Student: The target is an XRE family transcriptional regulator from Bacillota.

Target sequence: MITLRIAELLEEKNLTRYWLAQQTGIKYQTIDGYYKNKIVRYDSYILDKICHALHCTPAELFYYDDEES

Starting antibody Fv, numbered sequentially along each chain: VH: QVQLVQSGAEVKKPGSSVKVSCKASGGSFDKYFISWVRQAPGQGLEYLGEVAAGYMDTNYNKKFKGRVTITADKSTSTAYMELSSLRSEDTAVYYCARGIPFDDDDDDGFAYWGQGTMVTVSS VL: DVVMTQSPLSLPVTLGQPASISCRSSQSLLDLAGENFLNWFQQRPGQSPRRLIYKVSNRDSGVPDRFSGSGSGTDFTLKISRVEAEDVGVYYCMQNLALPITFGQGTKLEIK

The predicted pose of the binder on its target:
């Protein structure tokens, strides 16, 4: 299962979905969708802005849980 | 015609709580943050916090931590701000305002304000 | 918290003359998309705040063109080209890039 660690990263930095939307210029509804892992088609532009705002790499942003293997 | 209508003025004793309502009409309660700002007599504007109705997302100014609770009732298009453990310095006009939109990057944030609710805390 | 500092705090102006209000933020208000999250409000006596300008220089509908905003990063200015009697009130800058949202102290504009 592939998920984004946005909620964890925001909590670690004491930041909010509001801040991320404002900082990235991406509308709040879209940020919330990524935050809640409701997205199945990832937009590279959105991921790039999120990584820049959080000072992280795509590798730090994604989480892959392959528990069966 | 977006309109934010607040509940009436309140006189409270120290140590009690007050709950102010803000009813949004003219559309779109579930598409915007609702923010709360207060103004003590003769003083400037101070942000209290905000709620994103339907998103389970509420933000608070840490200055008020533990005393402010902001909620929303989507069925009535009404936001609420409750301030507990009232002190005389909480005497102020309390405003609600419509914050940034959820589904648009349009710059409607804080373009609409309620009429204000005077809360007087006196012993 | 982002601190917003206005100057002057009191601004007596002769009717018909220009007025200028400065606002400085303790942190850059510039986002990754190149927008500055600085807004200006007017509060007339006994009334709710009214937004005049958003994102530095964009006038709201119904705001006269004698109001203009400029600046970037941490330094911003509201200008009134010709002050009218109806402009009396308190003017606030506000940032909404970061939480908590913060306001300047206010500038009281008066006709002398």
């Amino acid at each position: 299962m592939i998920t984004l660690r946005i909620a964890e990263l925001l909590e670690e930095k004491n930041l909010t979905r509001y801040w991320l939307a404002q900082q990235t210029g991406i509308k709040y509804q879209t940020i919330d969708g990524y935050y809640k892992n409701k997205i199945v088609r990832y937009d590279s532009y959105i991921l790039d802005k999120i990584c820049h705002a959080l000072h992280c790499t795509p590798a730090e942003l994604f989480y892959y849980d392959d528990e069966e293997s | 015609q977006v309109q934010l209508v607040q509940s009436g003025a309140e006189v409270k004793k120290p140590g009690s709580s007050v709950k102010v309502s803000c009813k949004a009409s003219g559309g779109s309660f579930d598409k915007y943050f609702i923010s709360w700002v207060r103004q003590a007599p003769g003083q400037g504007l101070e942000y209290l916090g905000e709620v994103a109705a339907g998103y389970m997302d509420t933000n608070y100014n840490k200055k008020f931590k533990g005393r402010v609770t902001i909620t929303a009732d989507k069925s009535t298009s009404t936001a609420y701000m409750e301030l507990s453990s009232l002190r005389s310095e909480d005497t102020a006009v309390y405003y609600c305002a419509r914050g940034i939109p959820f589904d648009d990057d349009d710059d409607d944030g804080f373009a609409y304000w309620g009429q204000g609710t005077m809360v007087t805390v006196s012993s | 918290d982002v601190v917003m500092t206005q100057s002057p705090l009191s601004l007596p102006v002769t009717l018909g003359q220009p007025a200028s209000i400065s606002c400085r933020s303790s942190q850059s208000l510039l986002d990754l998309a190149g927008e500055n999250f600085l807004n200006w409000f007017q509060q007339r006596p006994g009334q709710s705040p009214r937004r005049l300008i958003y994102k530095v220089s964009n006038r709201d509908s119904g705001v006269p063109d004698r109001f203009s905003g400029s600046g970037s990063g941490t330094d911003f200015t509201l200008k009134i080209s010709r002050v009218e009697a109806e402009d009396v009130g308190v003017y606030y800058c506000m940032q909404n890039l970061a939480l908590p949202i913060t306001f300047g102290q206010g500038t009281k504009l008066e006709i002398k």

Tutor: Every structure and outcome here comes from computational prediction, with nothing measured in an experiment.

Student: How does the first round go, with the light-chain mutations L:L32K and L:L97D?

Tutor: The pair ranks far worse than the start, which remains our template. L:Leu32 in CDR-L1 originally rests against the target's Gln23, His52 and Ala53, and L:Leu97 in CDR-L3 against its Gln22. Charges may suit these packing sites poorly, but the variant has no reliable pose, and neither mutation can be blamed alone.

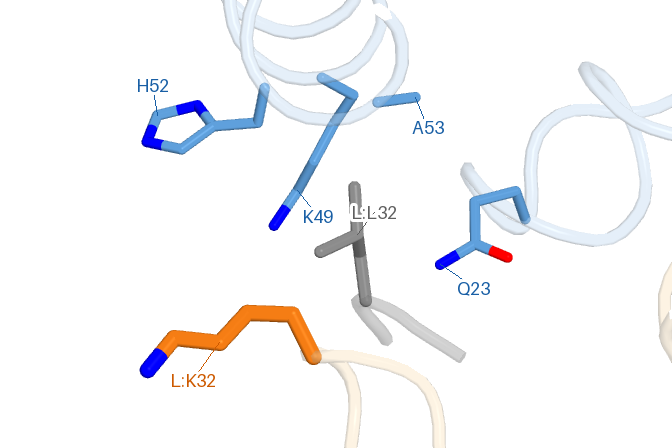
L:L32K is overlaid on the template's pose near Gln23, Lys49, His52 and Ala53, with the old side chain gray, the new one orange and target residues blue. Dashes in these pictures mark polar contacts in a single prediction; a bond that most other predictions lack is treated as absent in the text.

Student: What about L:L32H alone?

Tutor: It also ranks far worse, again without a trustworthy pose. This isolates position 32, suggesting that a rigid, polar ring cannot replace leucine's aliphatic packing against the target's helices.

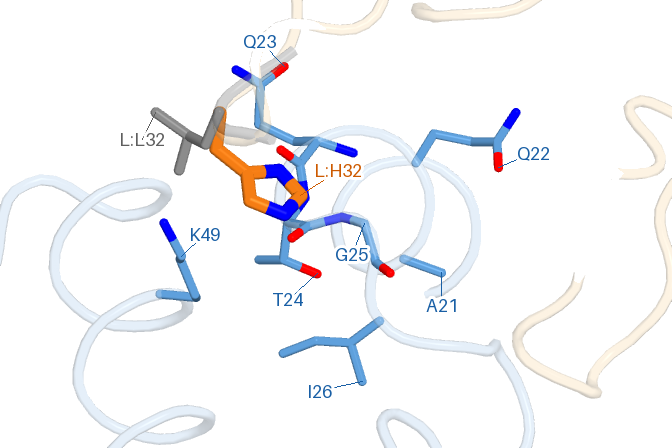
L:L32H is overlaid on the template's pose near target Gln23, Thr24 and Lys49.

Student: And heavy-chain H:D57E together with L:D31N?

Tutor: That ranks better and becomes the template. In CDR-H2, H:Asp57 has a salt bridge to target Arg17 and a hydrogen bond to Tyr28. The longer glutamate bridges to both Arg17 and Lys36, though it approaches the like-charged Asp32. L:Asn31 keeps the packing against target Gln23 and adds a hydrogen bond to Gln22's backbone. Either mutation could supply the gain.

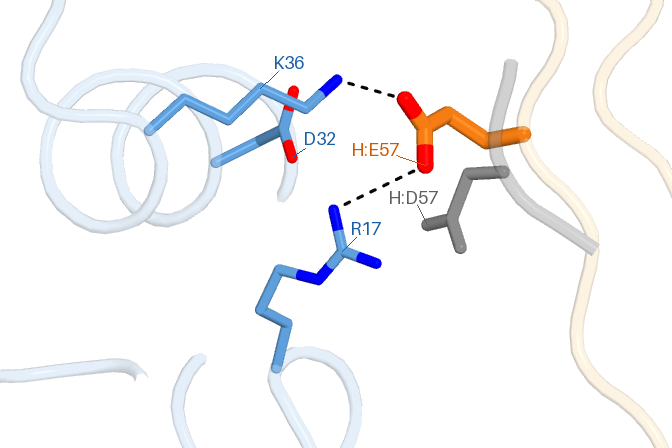
H:D57E is shown by target Arg17, Asp32 and Lys36, with the old binder overlaid on the new pose.

Student: What does H:M56D do?

Tutor: It ranks better and is carried forward. The CDR-H2 methionine has no stable contact, whereas aspartate forms salt bridges with target Arg17 and Lys36, taking over from H:Glu57 both the Lys36 pairing and the proximity to Asp32. H:Tyr55 and H:Phe33 also gain packing. A second acid seems to suit this basic patch.

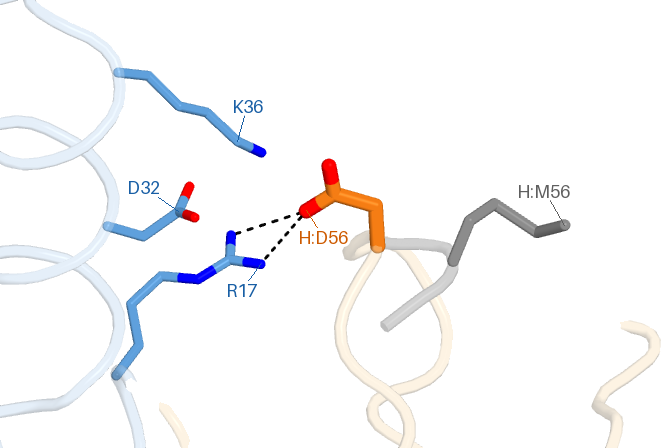
H:M56D appears near target Arg17, Asp32 and Lys36, with the old binder overlaid on the new pose.

Student: How do H:D103N and L:N96D fare?

Tutor: They rank about level with the template, so it stays. Asparagine at 103 in CDR-H3 gives up a salt bridge to target Lys27. L:Asp96 keeps the hydrogen bonds to target Tyr18 and Gln22, plausibly because they come from its backbone.

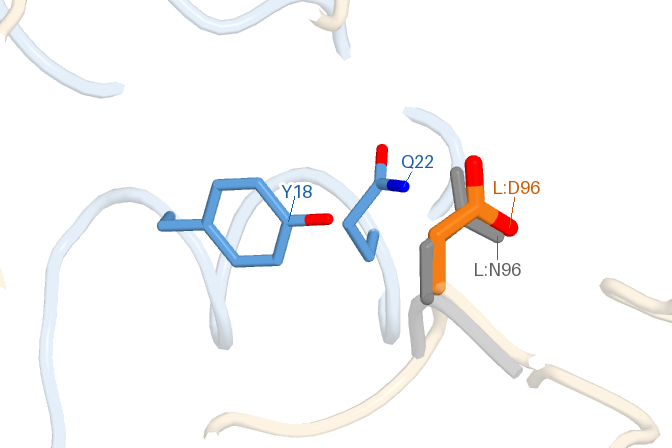
L:N96D is shown with target Tyr18 and Gln22.

Student: What happens with H:N59H and L:F37T?

Tutor: The ranking hardly moves, and neither is kept. Histidine in CDR-H2 settles against target Thr16 and Tyr18, which asparagine only grazes. Meanwhile, the small threonine in CDR-L1 loses most of phenylalanine's contact with target Gln22. A gain and a loss may cancel.

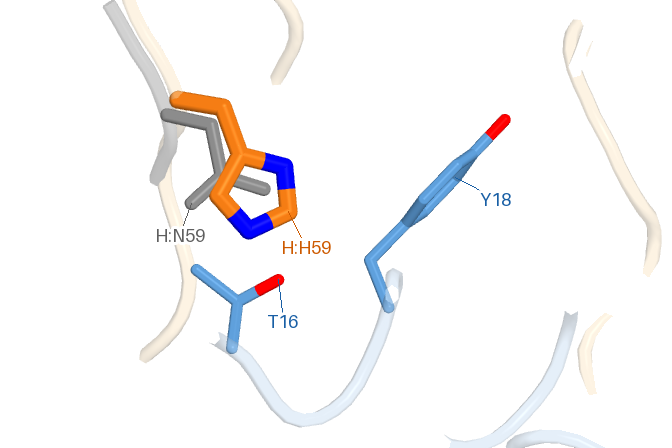
H:N59H is shown beside target Thr16 and Tyr18.

Student: And H:F102L with L:L99N?

Tutor: This round ranks worse, so the template stands. H:Leu102 in CDR-H3 still lies against target Tyr28 and keeps the backbone hydrogen bond with Gln29, but loses the one with Tyr28. In CDR-L3, L:Leu99 packs against target Thr16 and Tyr18, while asparagine merely brushes Thr16. That lost packing may matter, although the mutations are not separated here.

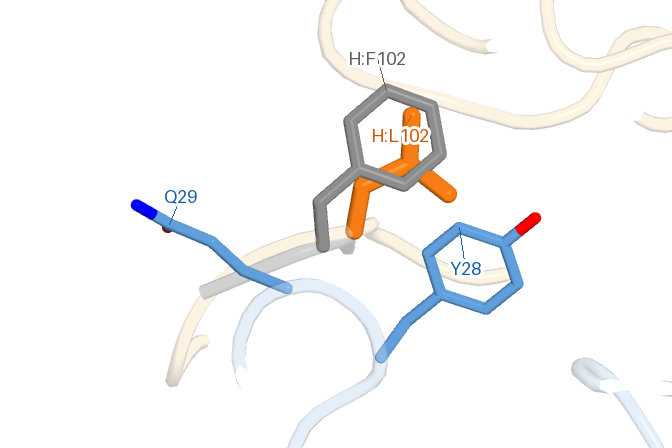
H:F102L is shown with target Tyr28 and Gln29.

Student: What comes of H:E50R and L:L97G?

Tutor: They rank far worse and are dropped. Glycine removes L:Leu97's packing against target Gln22. H:Arg50 in CDR-H2 contacts target Tyr18 as glutamate does, but H:Asp56 loses its salt bridges to Arg17 and Lys36. The new positive charge may disturb that acidic loop, or glycine may loosen CDR-L3.

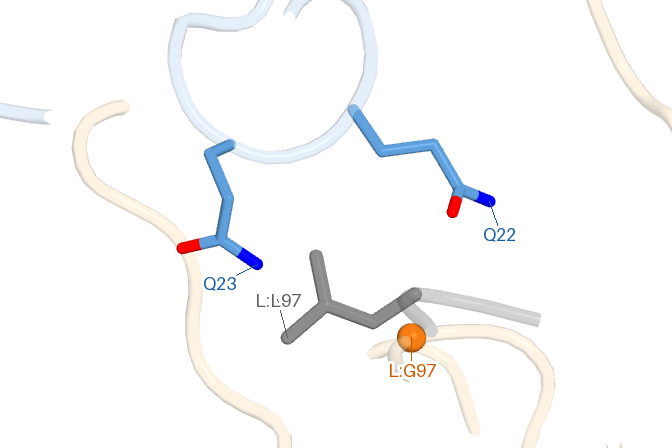
L:L97G appears beside target Gln22 and Gln23.

Student: How about L:F37L and L:P100I?

Tutor: These rank better, giving a new template. Leucine meets target Gln22 just as phenylalanine does, and position 100 in CDR-L3 has no persistent contact before or after. Elsewhere, H:Glu57 gains packing against target Thr16 and a hydrogen bond to Arg17's backbone, while H:Asp56 loses its Lys36 bridge and its closeness to Asp32. The local contacts don't explain the improvement; the loops may settle differently.

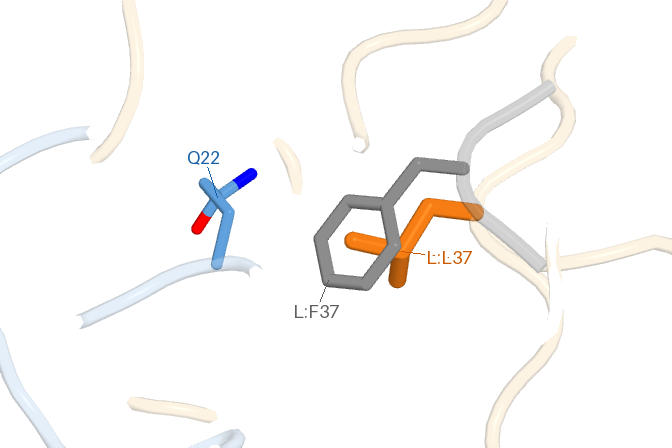
L:F37L is shown next to target Gln22.

Student: What do H:Y55N and L:L99Q give?

Tutor: About the same ranking, with no change of template. In CDR-H2, tyrosine's packing against target Tyr28 and Asp32 becomes hydrogen bonding to both, and to Lys36. L:Gln99 retains leucine's contacts with target Thr16 and Trp19 and adds hydrogen bonds to Thr16 and the backbone of Asn14. Being longer, it may reach where asparagine cannot. The new bonds perhaps only repay the cost of stripping water from polar groups.

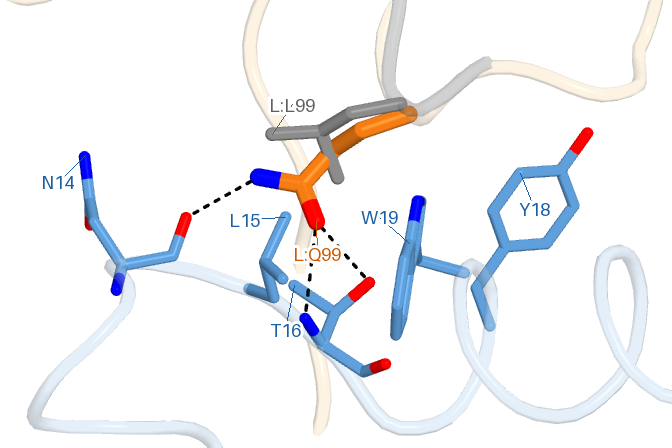
L:L99Q is shown among target Asn14, Leu15, Thr16, Tyr18 and Trp19.

Student: And H:E57K?

Tutor: It ranks far worse and is discarded. In the template, H:Glu57 forms a salt bridge with target Arg17 and hydrogen bonds with Tyr28 and the backbones of Arg17 and Tyr18. Lysine scarcely reaches Arg17, and neighbouring packing against both tyrosines is lost. The likely reason is that lysine cannot accept those hydrogen bonds and is repelled by arginine.

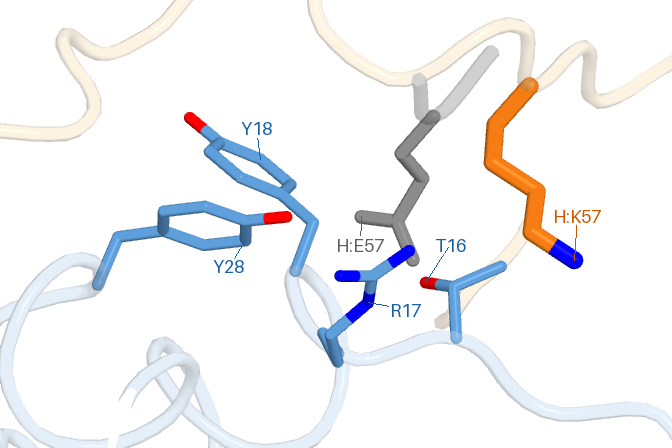
H:E57K is shown with target Thr16, Arg17, Tyr18 and Tyr28.

Student: Where does H:D103Q land?

Tutor: Roughly level with the template, which stays. Aspartate here rests against target Gln29, and glutamine keeps that contact and adds a hydrogen bond, while H:Asn59 loses its bond to target Thr16. A negative charge at 103 appears dispensable.

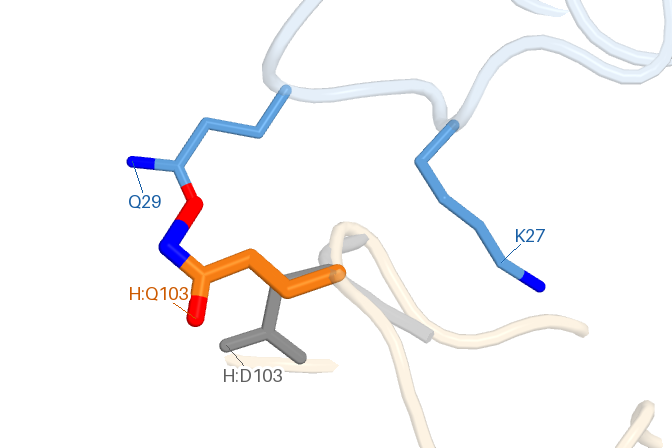
H:D103Q appears near target Lys27 and Gln29.

Student: What about H:I100L with L:L97I?

Tutor: The ranking is essentially unchanged, and so is the template. H:Leu100 in CDR-H3 preserves isoleucine's packing against target Tyr18 and Gln22. L:Ile97 loses packing against target Gln23, but its backbone still hydrogen bonds there. Swapping these similarly sized aliphatic residues seems tolerated.

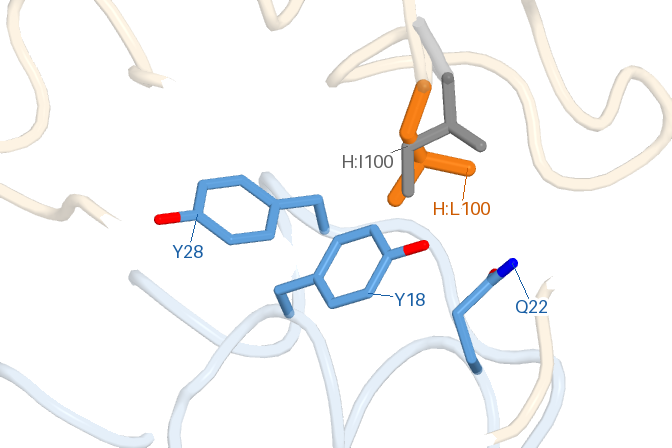
H:I100L is shown with target Tyr18, Gln22 and Tyr28.

Student: How does H:F102N do?

Tutor: It ranks about the same and isn't adopted. Asparagine still touches target Tyr28 but loses phenylalanine's backbone hydrogen bonds with Tyr28 and Gln29. The backbone of H:Asp104 gains bonds to target Lys27 and Gln29, which may compensate.

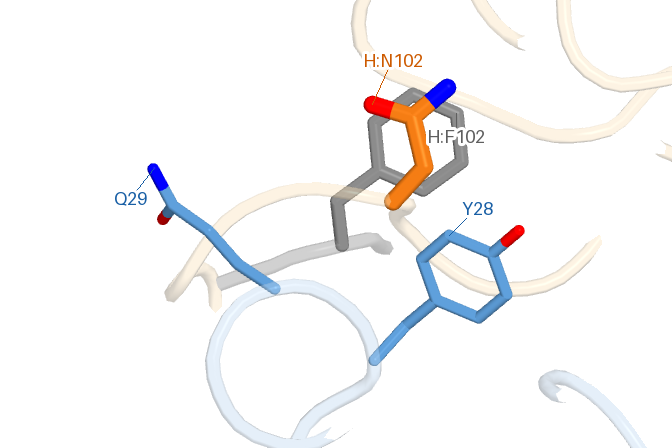
H:F102N is shown beside target Tyr28 and Gln29.

Student: And H:I100R with L:A98G?

Tutor: That pair ranks worse, leaving the template in place. Arginine keeps isoleucine's contact with target Tyr18 but loses Gln22. In CDR-L3, alanine skims target Tyr18 and Trp19, and glycine only Trp19. A long, charged side chain at a packing site could be responsible, as could a more flexible loop.

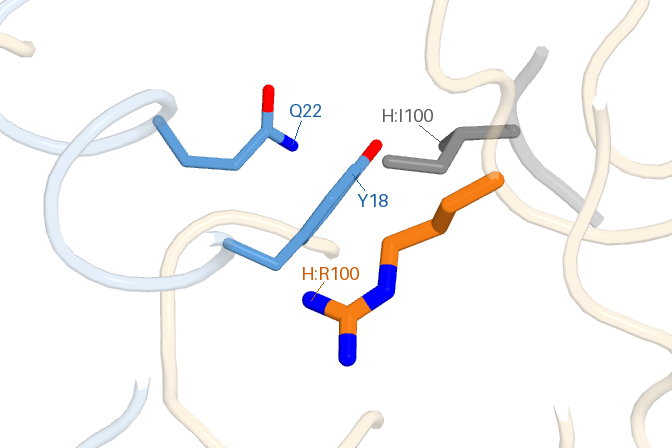
H:I100R appears by target Tyr18 and Gln22, with the old binder overlaid on the new pose.

Student: Which design is best overall?

Tutor: The one carrying H:M56D, H:D57E, L:D31N, L:F37L and L:P100I. It ranks far better than the start, and its interface is predicted with confidence.

Its sequence: VH: QVQLVQSGAEVKKPGSSVKVSCKASGGSFDKYFISWVRQAPGQGLEYLGEVAAGYDETNYNKKFKGRVTITADKSTSTAYMELSSLRSEDTAVYYCARGIPFDDDDDDGFAYWGQGTMVTVSS VL: DVVMTQSPLSLPVTLGQPASISCRSSQSLLNLAGENLLNWFQQRPGQSPRRLIYKVSNRDSGVPDRFSGSGSGTDFTLKISRVEAEDVGVYYCMQNLALIITFGQGTKLEIK

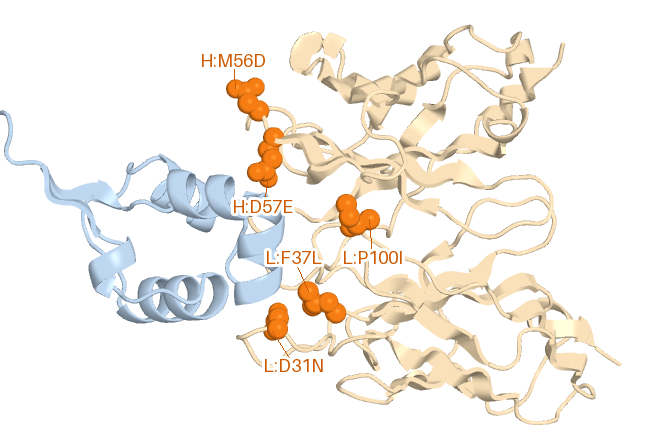
The final complex shows the target in pale blue and the binder in pale orange, with side chains that differ from the start as orange spheres.

Student: So what does this target want from a binder?

Tutor: The predictions favor an acidic CDR-H2, with H:Glu57 engaging target Arg17, Tyr28 and nearby backbone. H:Asp56 helps when introduced, though its Lys36 bridge does not persist. They also favor leucine at L:32, against target Gln23, Thr24, Lys49, His52 and Ala53.

Around target Tyr18, Gln22 and Gln23, the best design uses medium aliphatic side chains at H:100, L:37 and L:97, with hydrogen bonds from L:Asn31 and the backbone of L:Asn96. H:Phe33 packs against target Tyr18 and Tyr28, but is never varied. L:99 seems to need enough reach for target Thr16 and Trp19, as leucine and glutamine have, while H:55, H:102 and H:103 tolerate neutral amides.

Avoid lysine at H:57 and histidine at L:32. Arginine at H:50 or H:100, charges at L:32 or L:97, asparagine at L:99 and glycines in CDR-L3 also look unfavorable, though that evidence comes only from paired mutations.